Fitting a minibinder to a bacterial polyketide cyclase

The site on this bacterial polyketide cyclase poses a problem of mixed chemistry. A helical stretch rich in leucines and aromatic rings lies beside loops with exposed backbone groups, and positive charges border both. A binder has to cover the oily surface without stranding the polar groups around it.

Target sequence: MPRHPPAYRFVTVWRVPGTIAEVRAVLSDSAALPRWWPAVYLDVVPVADGGPDGVGRTVEVFTTGWAPYTLRWTLRITETMTDAGFALVAVGDLVGSGRWTFAQEGPEVVITYDWQVRAAKPLLARLSWLLRPAFEANHRWAMARGEESLALELRRRRDPAAAVPPPPGPTFRRPAPSRGSSRAREG

Starting minibinder, 66 residues: EEYDFFRGYSEEELVEMFEEAAKDPEKREEYKDKLYLSVASRVEQNDDDPKTIDFMDRLAKILNRR

Modelled complex:
Amino acid sequence: MPRHPPAYRFVTVWRVPGTIAEVRAVLSDSAALPRWWPAVYLDVVPVADGGPDGVGRTVEVFTTGWAPYTLRWTLRITETMTDAGFALVAVGDLVGSGRWTFAQEGPEVVITYDWQVRAAKPLLARLSWLLRPAFEANHRWAMARGEESLALELRRRRDPAAAVPPPPGPTFRRPAPSRGSSRAREG
Amino acid sequence: EEYDFFRGYSEEELVEMFEEAAKDPEKREEYKDKLYLSVASRVEQNDDDPKTIDFMDRLAKILNRR
């Protein structure tokens, strides 16, 4: 895991209309992230399928936030997804661990994401001590887009014929590699 | 580039600019925001030269005097 203690711990709570089963269907479909949560996930490339229980499933992700830079890191599932949630670790430009938890509260799912992370890029790591409020705001922005985007995706999956608005897009876009490269998209 | 507000200034000029900005709370916050965006721009350009990192850290320290 990290050579250093995690620099940040973020706890975010989402509330979305729906059922835990519907939320699990979206969150387990990692390849769909660039479609439903494009504000943050610019590309997702499968790396490993994992075991029968999903543990070890690994994807490489190309992400952005409000701030105008991109990060490339891998996400690996460390706990099987159940109605209670799942866990993951990050390696690469982000290093850390995350835990998603789900609770059904009437017509809504309450989703908690506990994300302990540091940025591994040298300049970000070196200046994180001063820039912490900006990194926190950037994360809050990214997660707010995720909550909005998940609600839209759930509506879309529930009624494919409905006119559901597109999710909010990214504020910073990096040109992708050539269109012919589906497995090695890199900025 | 449009996010690197400090491009084109010498190190001596930047130190003077940051020292002056640090005297005023409103300017201090403005410069923290500009520094963040400049850092983001350099990160996206993979500018990880140790001298650049050390200098950017020095600028950050000027803004956080207390």

Every structure and outcome here is a computer model's view of the interface, and none is measured in a laboratory.

At the start, the binder's second helix lies against the target loop from W66 to T70 and reaches target L123 and L131. Its third helix follows the target from P122 to L130. Each mutant is made from and compared with the working design, the best so far, and its substitutions are kept only if it does better.

Is binding to the target preserved in the I53L mutant?

Prediction: No, it is reduced, so I53 stays. On the binder's third helix, isoleucine touches target P122, L123 and R126, whereas leucine reaches only L123. The side chains are equal in size but branch differently, which suggests that shape matters in this setting.

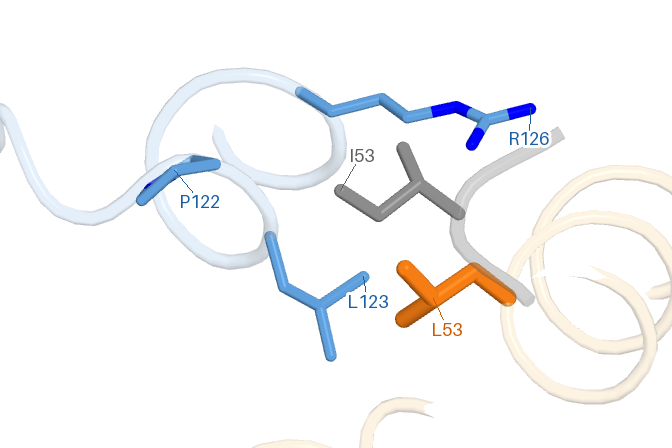
I53L beside target P122, L123 and R126, with the old side chain gray, the new one orange and target residues blue. Here and below, any dashes link polar atoms that lie close in one sampled model; only those that persist from model to model count as bonds in the text.

True or false: A40V with D57E would boost the binder's affinity for the target.

Prediction: False; expected affinity goes down, and neither is kept. Binder A40 sits against target P68 and Y69, while D57 forms a salt bridge with target R126 and a hydrogen bond to W129. The mutant cannot be placed reliably, so its contacts are unknown. Valine may crowd the loop, but the substitutions are not tested separately.

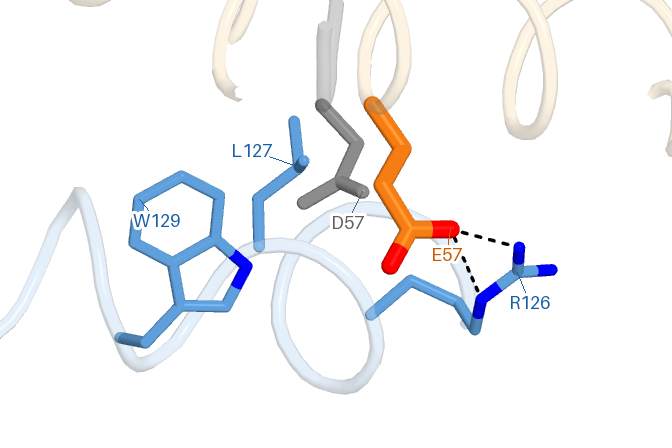
D57E with target R126, L127 and W129.

How does Y36L with D57E compare with the working design?

Prediction: It probably outperforms it, and both substitutions carry forward. On the second helix, Y36 touches target A67, L131, A134 and F135, of which leucine retains only F135. E57 preserves the salt bridge to target R126 but loses the hydrogen bond to W129. These losses do not explain the gain, though the presence of D57E here casts suspicion on A40V in the previous mutant.

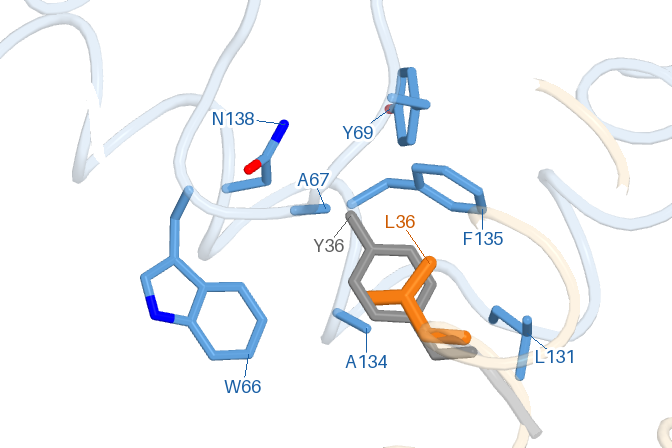
Y36L among target residues including A67, L131, A134 and F135.

What verdict would you give D48V for binding the target?

Prediction: Strongly unfavourable; modelled binding falls sharply, and D48 stays. This binder loop residue rests against target P122, and with valine no dependable arrangement of the complex emerges. Aspartate often stabilizes turns, so a branched, oily replacement may disturb the link between the helices.

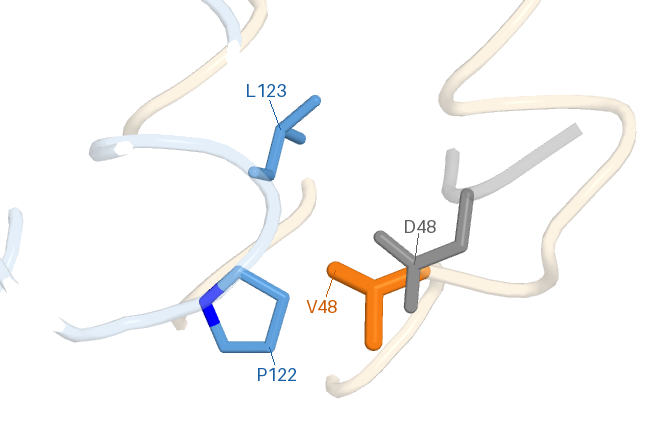
D48V with target P122 and L123.

Would the mutant with K32Y, L35F and E44N outcompete the working design for the target?

Prediction: Yes, plausibly it would, and it becomes the working design. Binder K32 and L35 only graze target L131, whereas Y32 meets L131 and A134, and F35 meets L127 and L131. Farther along the second helix, N44 gives up the salt bridge to target R174, keeps hydrogen bonding to T70 and also bonds to the backbone of P68. Covering leucines with rings and pairing an amide with the loop could both help.

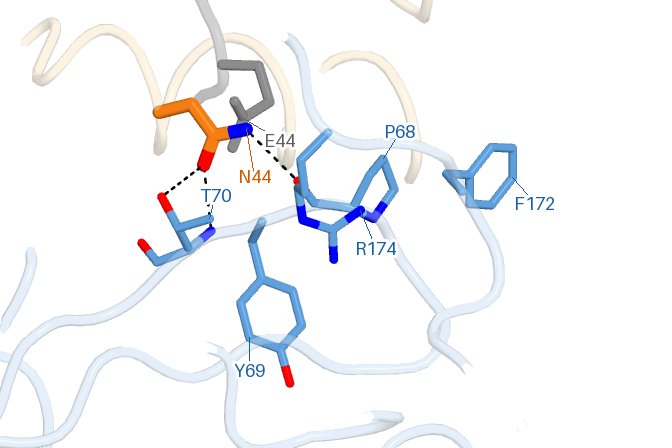
E44N with target P68, Y69, T70, F172 and R174.

Is binding preserved in the mutant carrying Y32F, F35L and V39M?

Prediction: No, it is greatly reduced, and all three are dropped. Binder position 32 loses target A134, and position 35 lets go of L127 and L131. M39 extends beyond valine's partners, target L123 and L127, to Y69, L124 and F135, yet this does not rescue the design. Losing the ring at 35 is one possible cause.

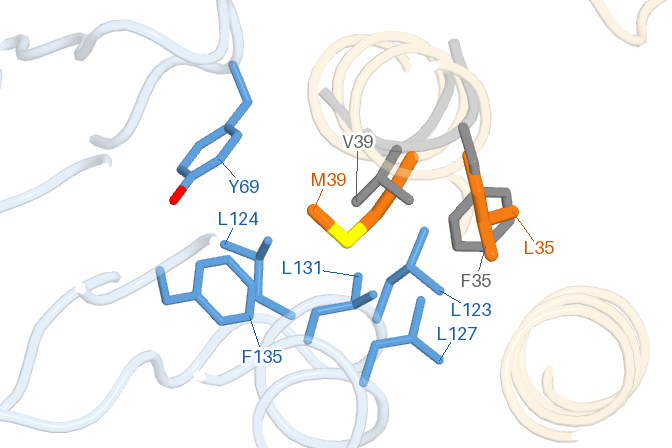
V39M and F35L with target Y69, L123, L124, L127, L131 and F135.

True or false: M56F with N64K would raise affinity for the target.

Prediction: False; computed affinity stays level, and the working design stands. On the third helix, phenylalanine meets target L123 as methionine does. K64 replaces a hydrogen bond to the backbone of target L130 with simple contact against that residue. Neither side chain finds a new partner.

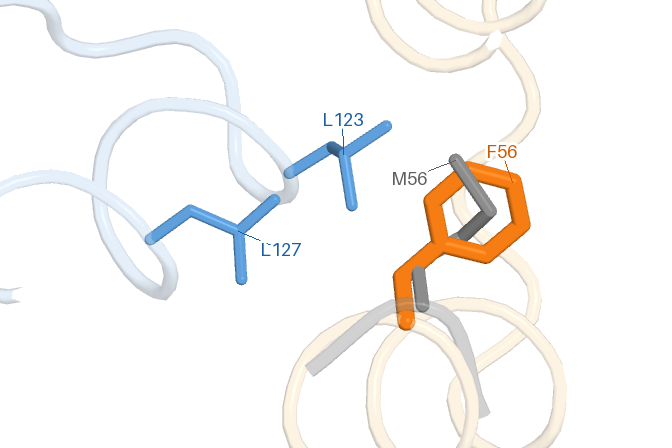
M56F with target L123 and L127.

How do R28Y, I53L and N64K together affect the binder?

Prediction: The mutant probably matches the working design and is not adopted. Binder position 28 has no lasting contact in either form, and K64 again trades its hydrogen bond for contact with target L130. This time L53 retains target P122, L123 and R126, so its earlier cost may depend on the surrounding sequence.

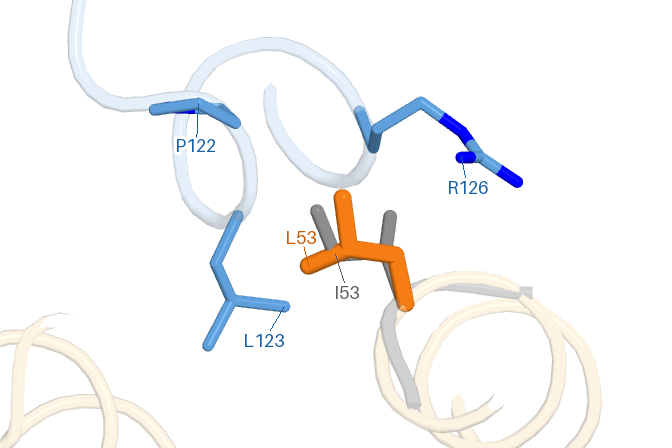
I53L with target P122, L123 and R126.

What is your verdict on D49S?

Prediction: Favourable; modelled binding goes up, and S49 is kept. Neither residue at this loop position holds steadily to the target. Elsewhere, binder D33 and L36 gain contact with target W66, while V43 loses a backbone hydrogen bond to K121. The benefit appears indirect, perhaps through loop shape or the removal of a charge from an acidic stretch.

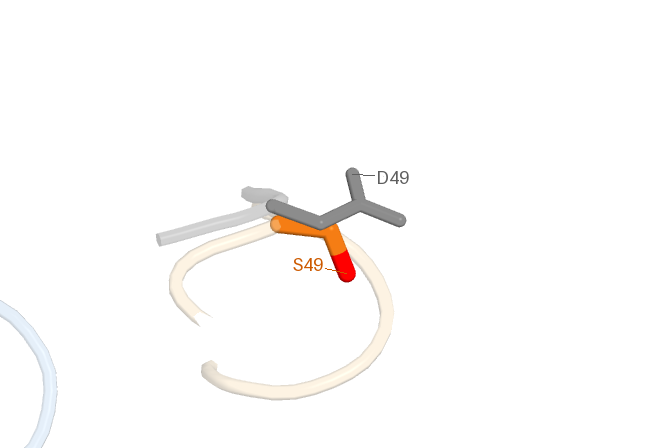
D49S, with no target residue near enough to be drawn.

Would L37F with I53L outcompete the working design?

Prediction: Plausibly not; they look evenly matched, so neither substitution is kept. On the second helix, F37 touches the same target residues as leucine: W66, A67, P68 and F172. L53 likewise keeps isoleucine's partners. The patch around position 37 seems to have room for a ring.

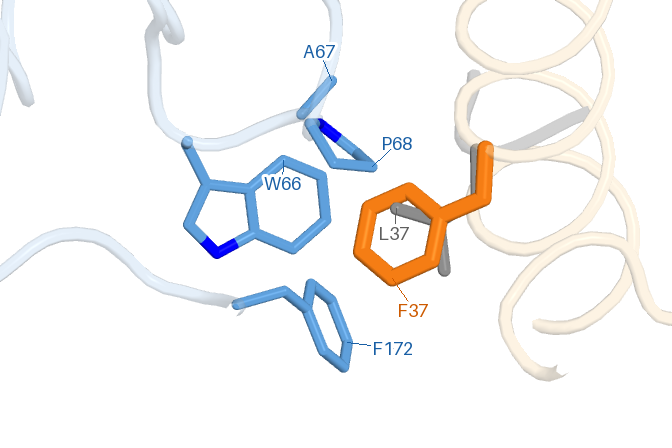
L37F with target W66, A67, P68 and F172.

Is binding preserved with D33L and N46G?

Prediction: Yes, essentially preserved, which leaves the working design unchanged. L33 meets target W66 as aspartate does, while glycine in the binder's loop removes the hydrogen bond to target K121. A better match to the tryptophan might offset that loss, or both substitutions might matter little.

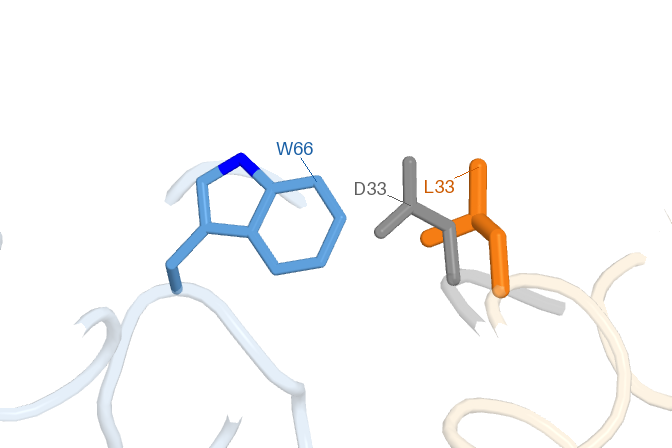
D33L with target W66.

True or false: combining F35V, I53V and N64T would boost affinity.

Prediction: False; expected affinity drops, and the mutant is set aside. V35 no longer reaches target L127 and L131. V53 keeps isoleucine's contacts, and T64 only brushes target L130, where asparagine bonds to the backbone. Once more a smaller residue at 35 accompanies a decline, although it does not change alone.

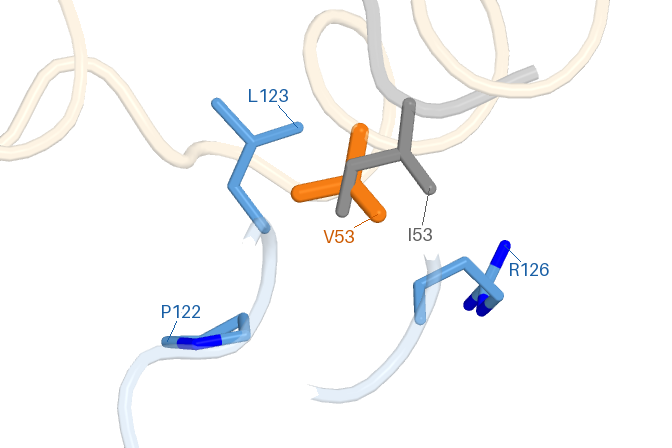
I53V with target P122, L123 and R126.

How does the mutant with Y32F, F35H and D48Y compare with the working design?

Prediction: It probably underperforms by a wide margin and is discarded. In the working design, Y32 touches target L131, F35 covers L127 and L131, and D48 meets P122. The mutant has no trustworthy bound position. Polar histidine facing leucines and another replacement of D48 are both reasonable suspects.

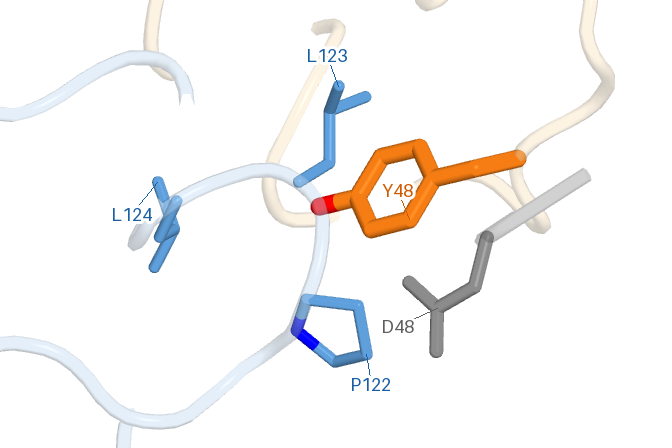
D48Y with target P122, L123 and L124.

What verdict would you give L37K, R42A and M56G together?

Prediction: Strongly unfavourable; computed binding falls steeply, and none is kept. Binder L37 occupies the patch around target W66 and F172, while R42 and M56 lean on L123. The new contacts cannot be modelled with confidence. A charge in an oily patch, less cover for L123 and a helix-loosening glycine could each contribute.

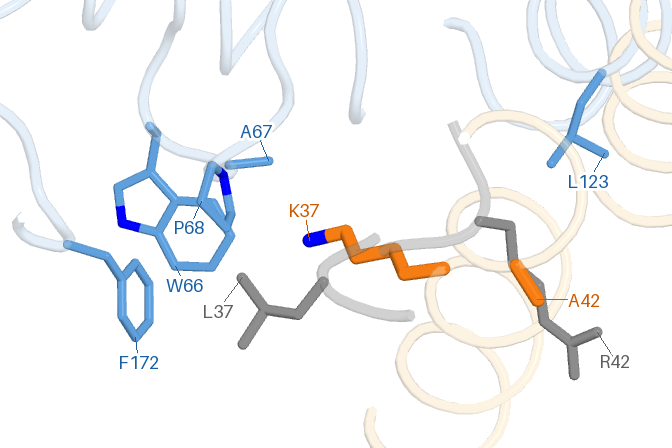
L37K and R42A laid onto the working design's pose, with target W66, A67, P68, L123 and F172.

Would the mutant with D33L, L37F and M56Y outcompete the working design?

Prediction: Yes, plausibly it would, and all three carry forward. Each keeps its target partners: W66 for L33, the W66, A67, P68 and F172 patch for F37, and L123 for Y56. Binder Y32 and F35 also gain target L130, and V39 gains L131. D33L and L37F each appear earlier in neutral mutants, but with other companions, so Y56 cannot take sole credit. Fuller coverage of the oily surface is a possible explanation.

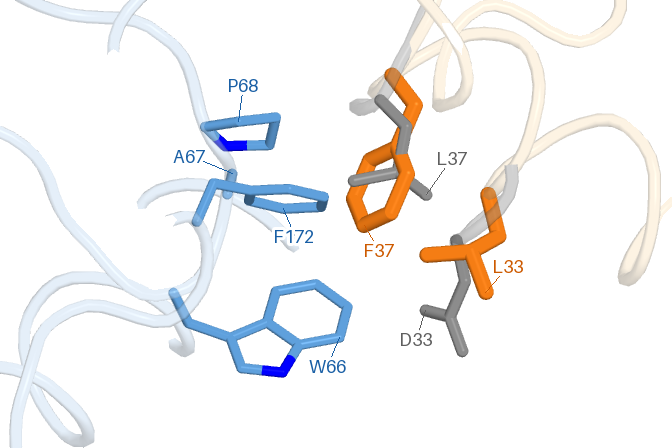
L37F and D33L with target W66, A67, P68 and F172.

Is binding preserved in the L36F mutant?

Prediction: No, it is reduced, and L36 stays. Leucine touches target A67 and A134, and phenylalanine adds W66, L131 and F135. Wider contact evidently need not mean a better fit. Since the earlier move from tyrosine to leucine accompanies a gain, a ring here may be too bulky for the helix to settle well.

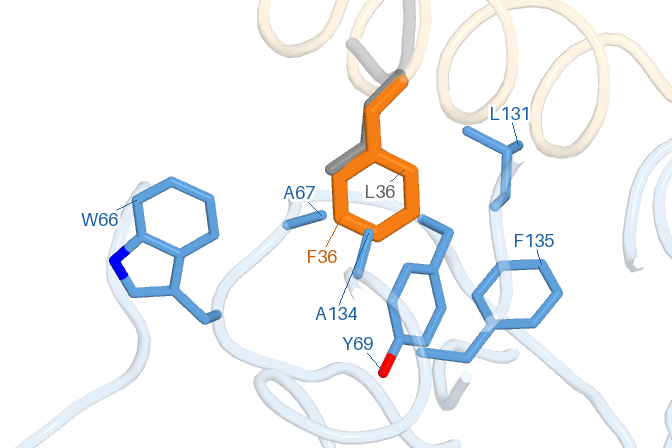
L36F with target W66, A67, Y69, L131, A134 and F135.

True or false: N46D would increase affinity for the target.

Prediction: False; modelled affinity stays level, so N46 remains. Its hydrogen bond to target K121 becomes a salt bridge. The added attraction may be cancelled by the cost of drawing charged groups away from water.

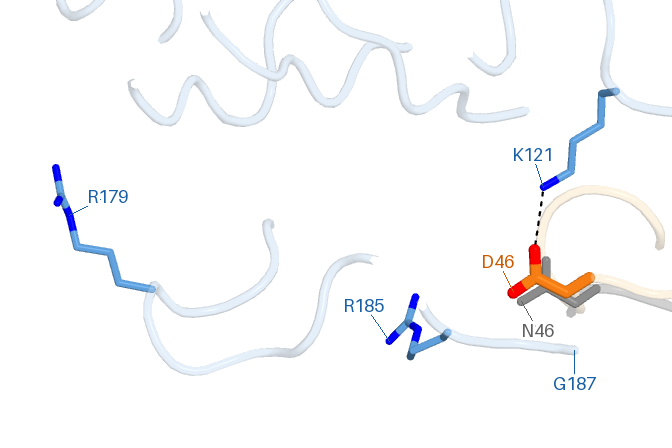
N46D with target K121, R179, R185 and G187.

How do D47R, K61S and N64A together affect the binder?

Prediction: The mutant probably falls far short of the working design and is not kept. R47 loses aspartate's faint contact with target L123. On the third helix, S61 gives up target W129, and A64 only skims L130, where asparagine meets both W129 and L130. Uncovering these residues may be costly, as may adding a positive charge near a basic part of the target.

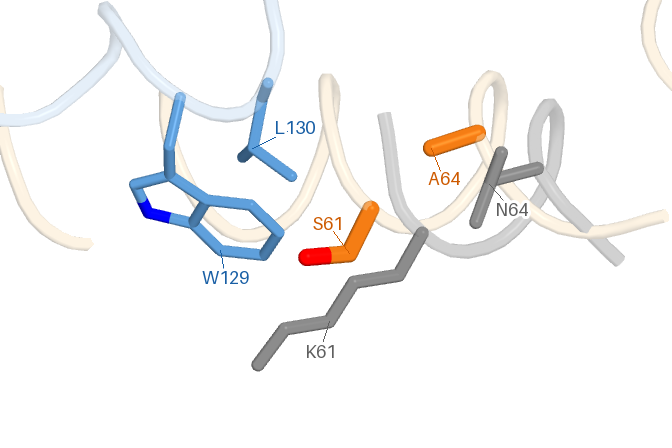
N64A and K61S with target W129 and L130.

The best design overall carries K32Y, D33L, L35F, Y36L, L37F, E44N, D49S, M56Y and D57E. It is predicted to bind far better than the start, and its interface is modelled with confidence.

Final sequence: EEYDFFRGYSEEELVEMFEEAAKDPEKREEYYLKFLFSVASRVNQNDDSPKTIDFYERLAKILNRR

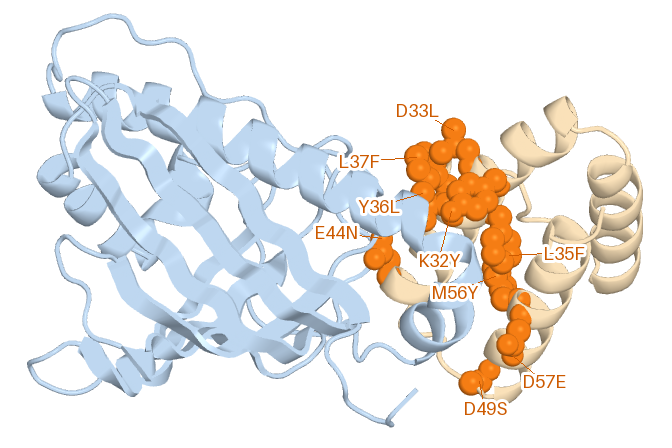
The whole final complex, with the target pale blue, the binder pale orange and side chains that differ from the start as orange spheres.

Against this target, the predictions favour a second helix with a carefully sized hydrophobic face. Binder Y32 and F35 cover the target surface around L127, L130 and L131, while L33 and F37 meet W66 and its neighbours. Among these sit a medium aliphatic residue at 36, valines at 39 and 43, and a small alanine at 40. On the third helix, I53 and Y56 cover target L123, and K61 and N64 lie against W129. Most of these preferences come from grouped substitutions or unchanged positions, so they are best read as a set.

At the polar border, the favoured design places an amide at 44 to hydrogen bond with target P68 and T70, and acids at 54 and 57 to pair with target R126. Its loop has aspartate at 48 and serine at 49, while position 46 is tolerant. The predictions argue against a ring at 36 or a hydrophobic replacement for D48 and, less directly, against smaller or polar residues at 35, extra bulk at 40, a charge at 37, and trimming the side chains that cover target L123, W129 and L130.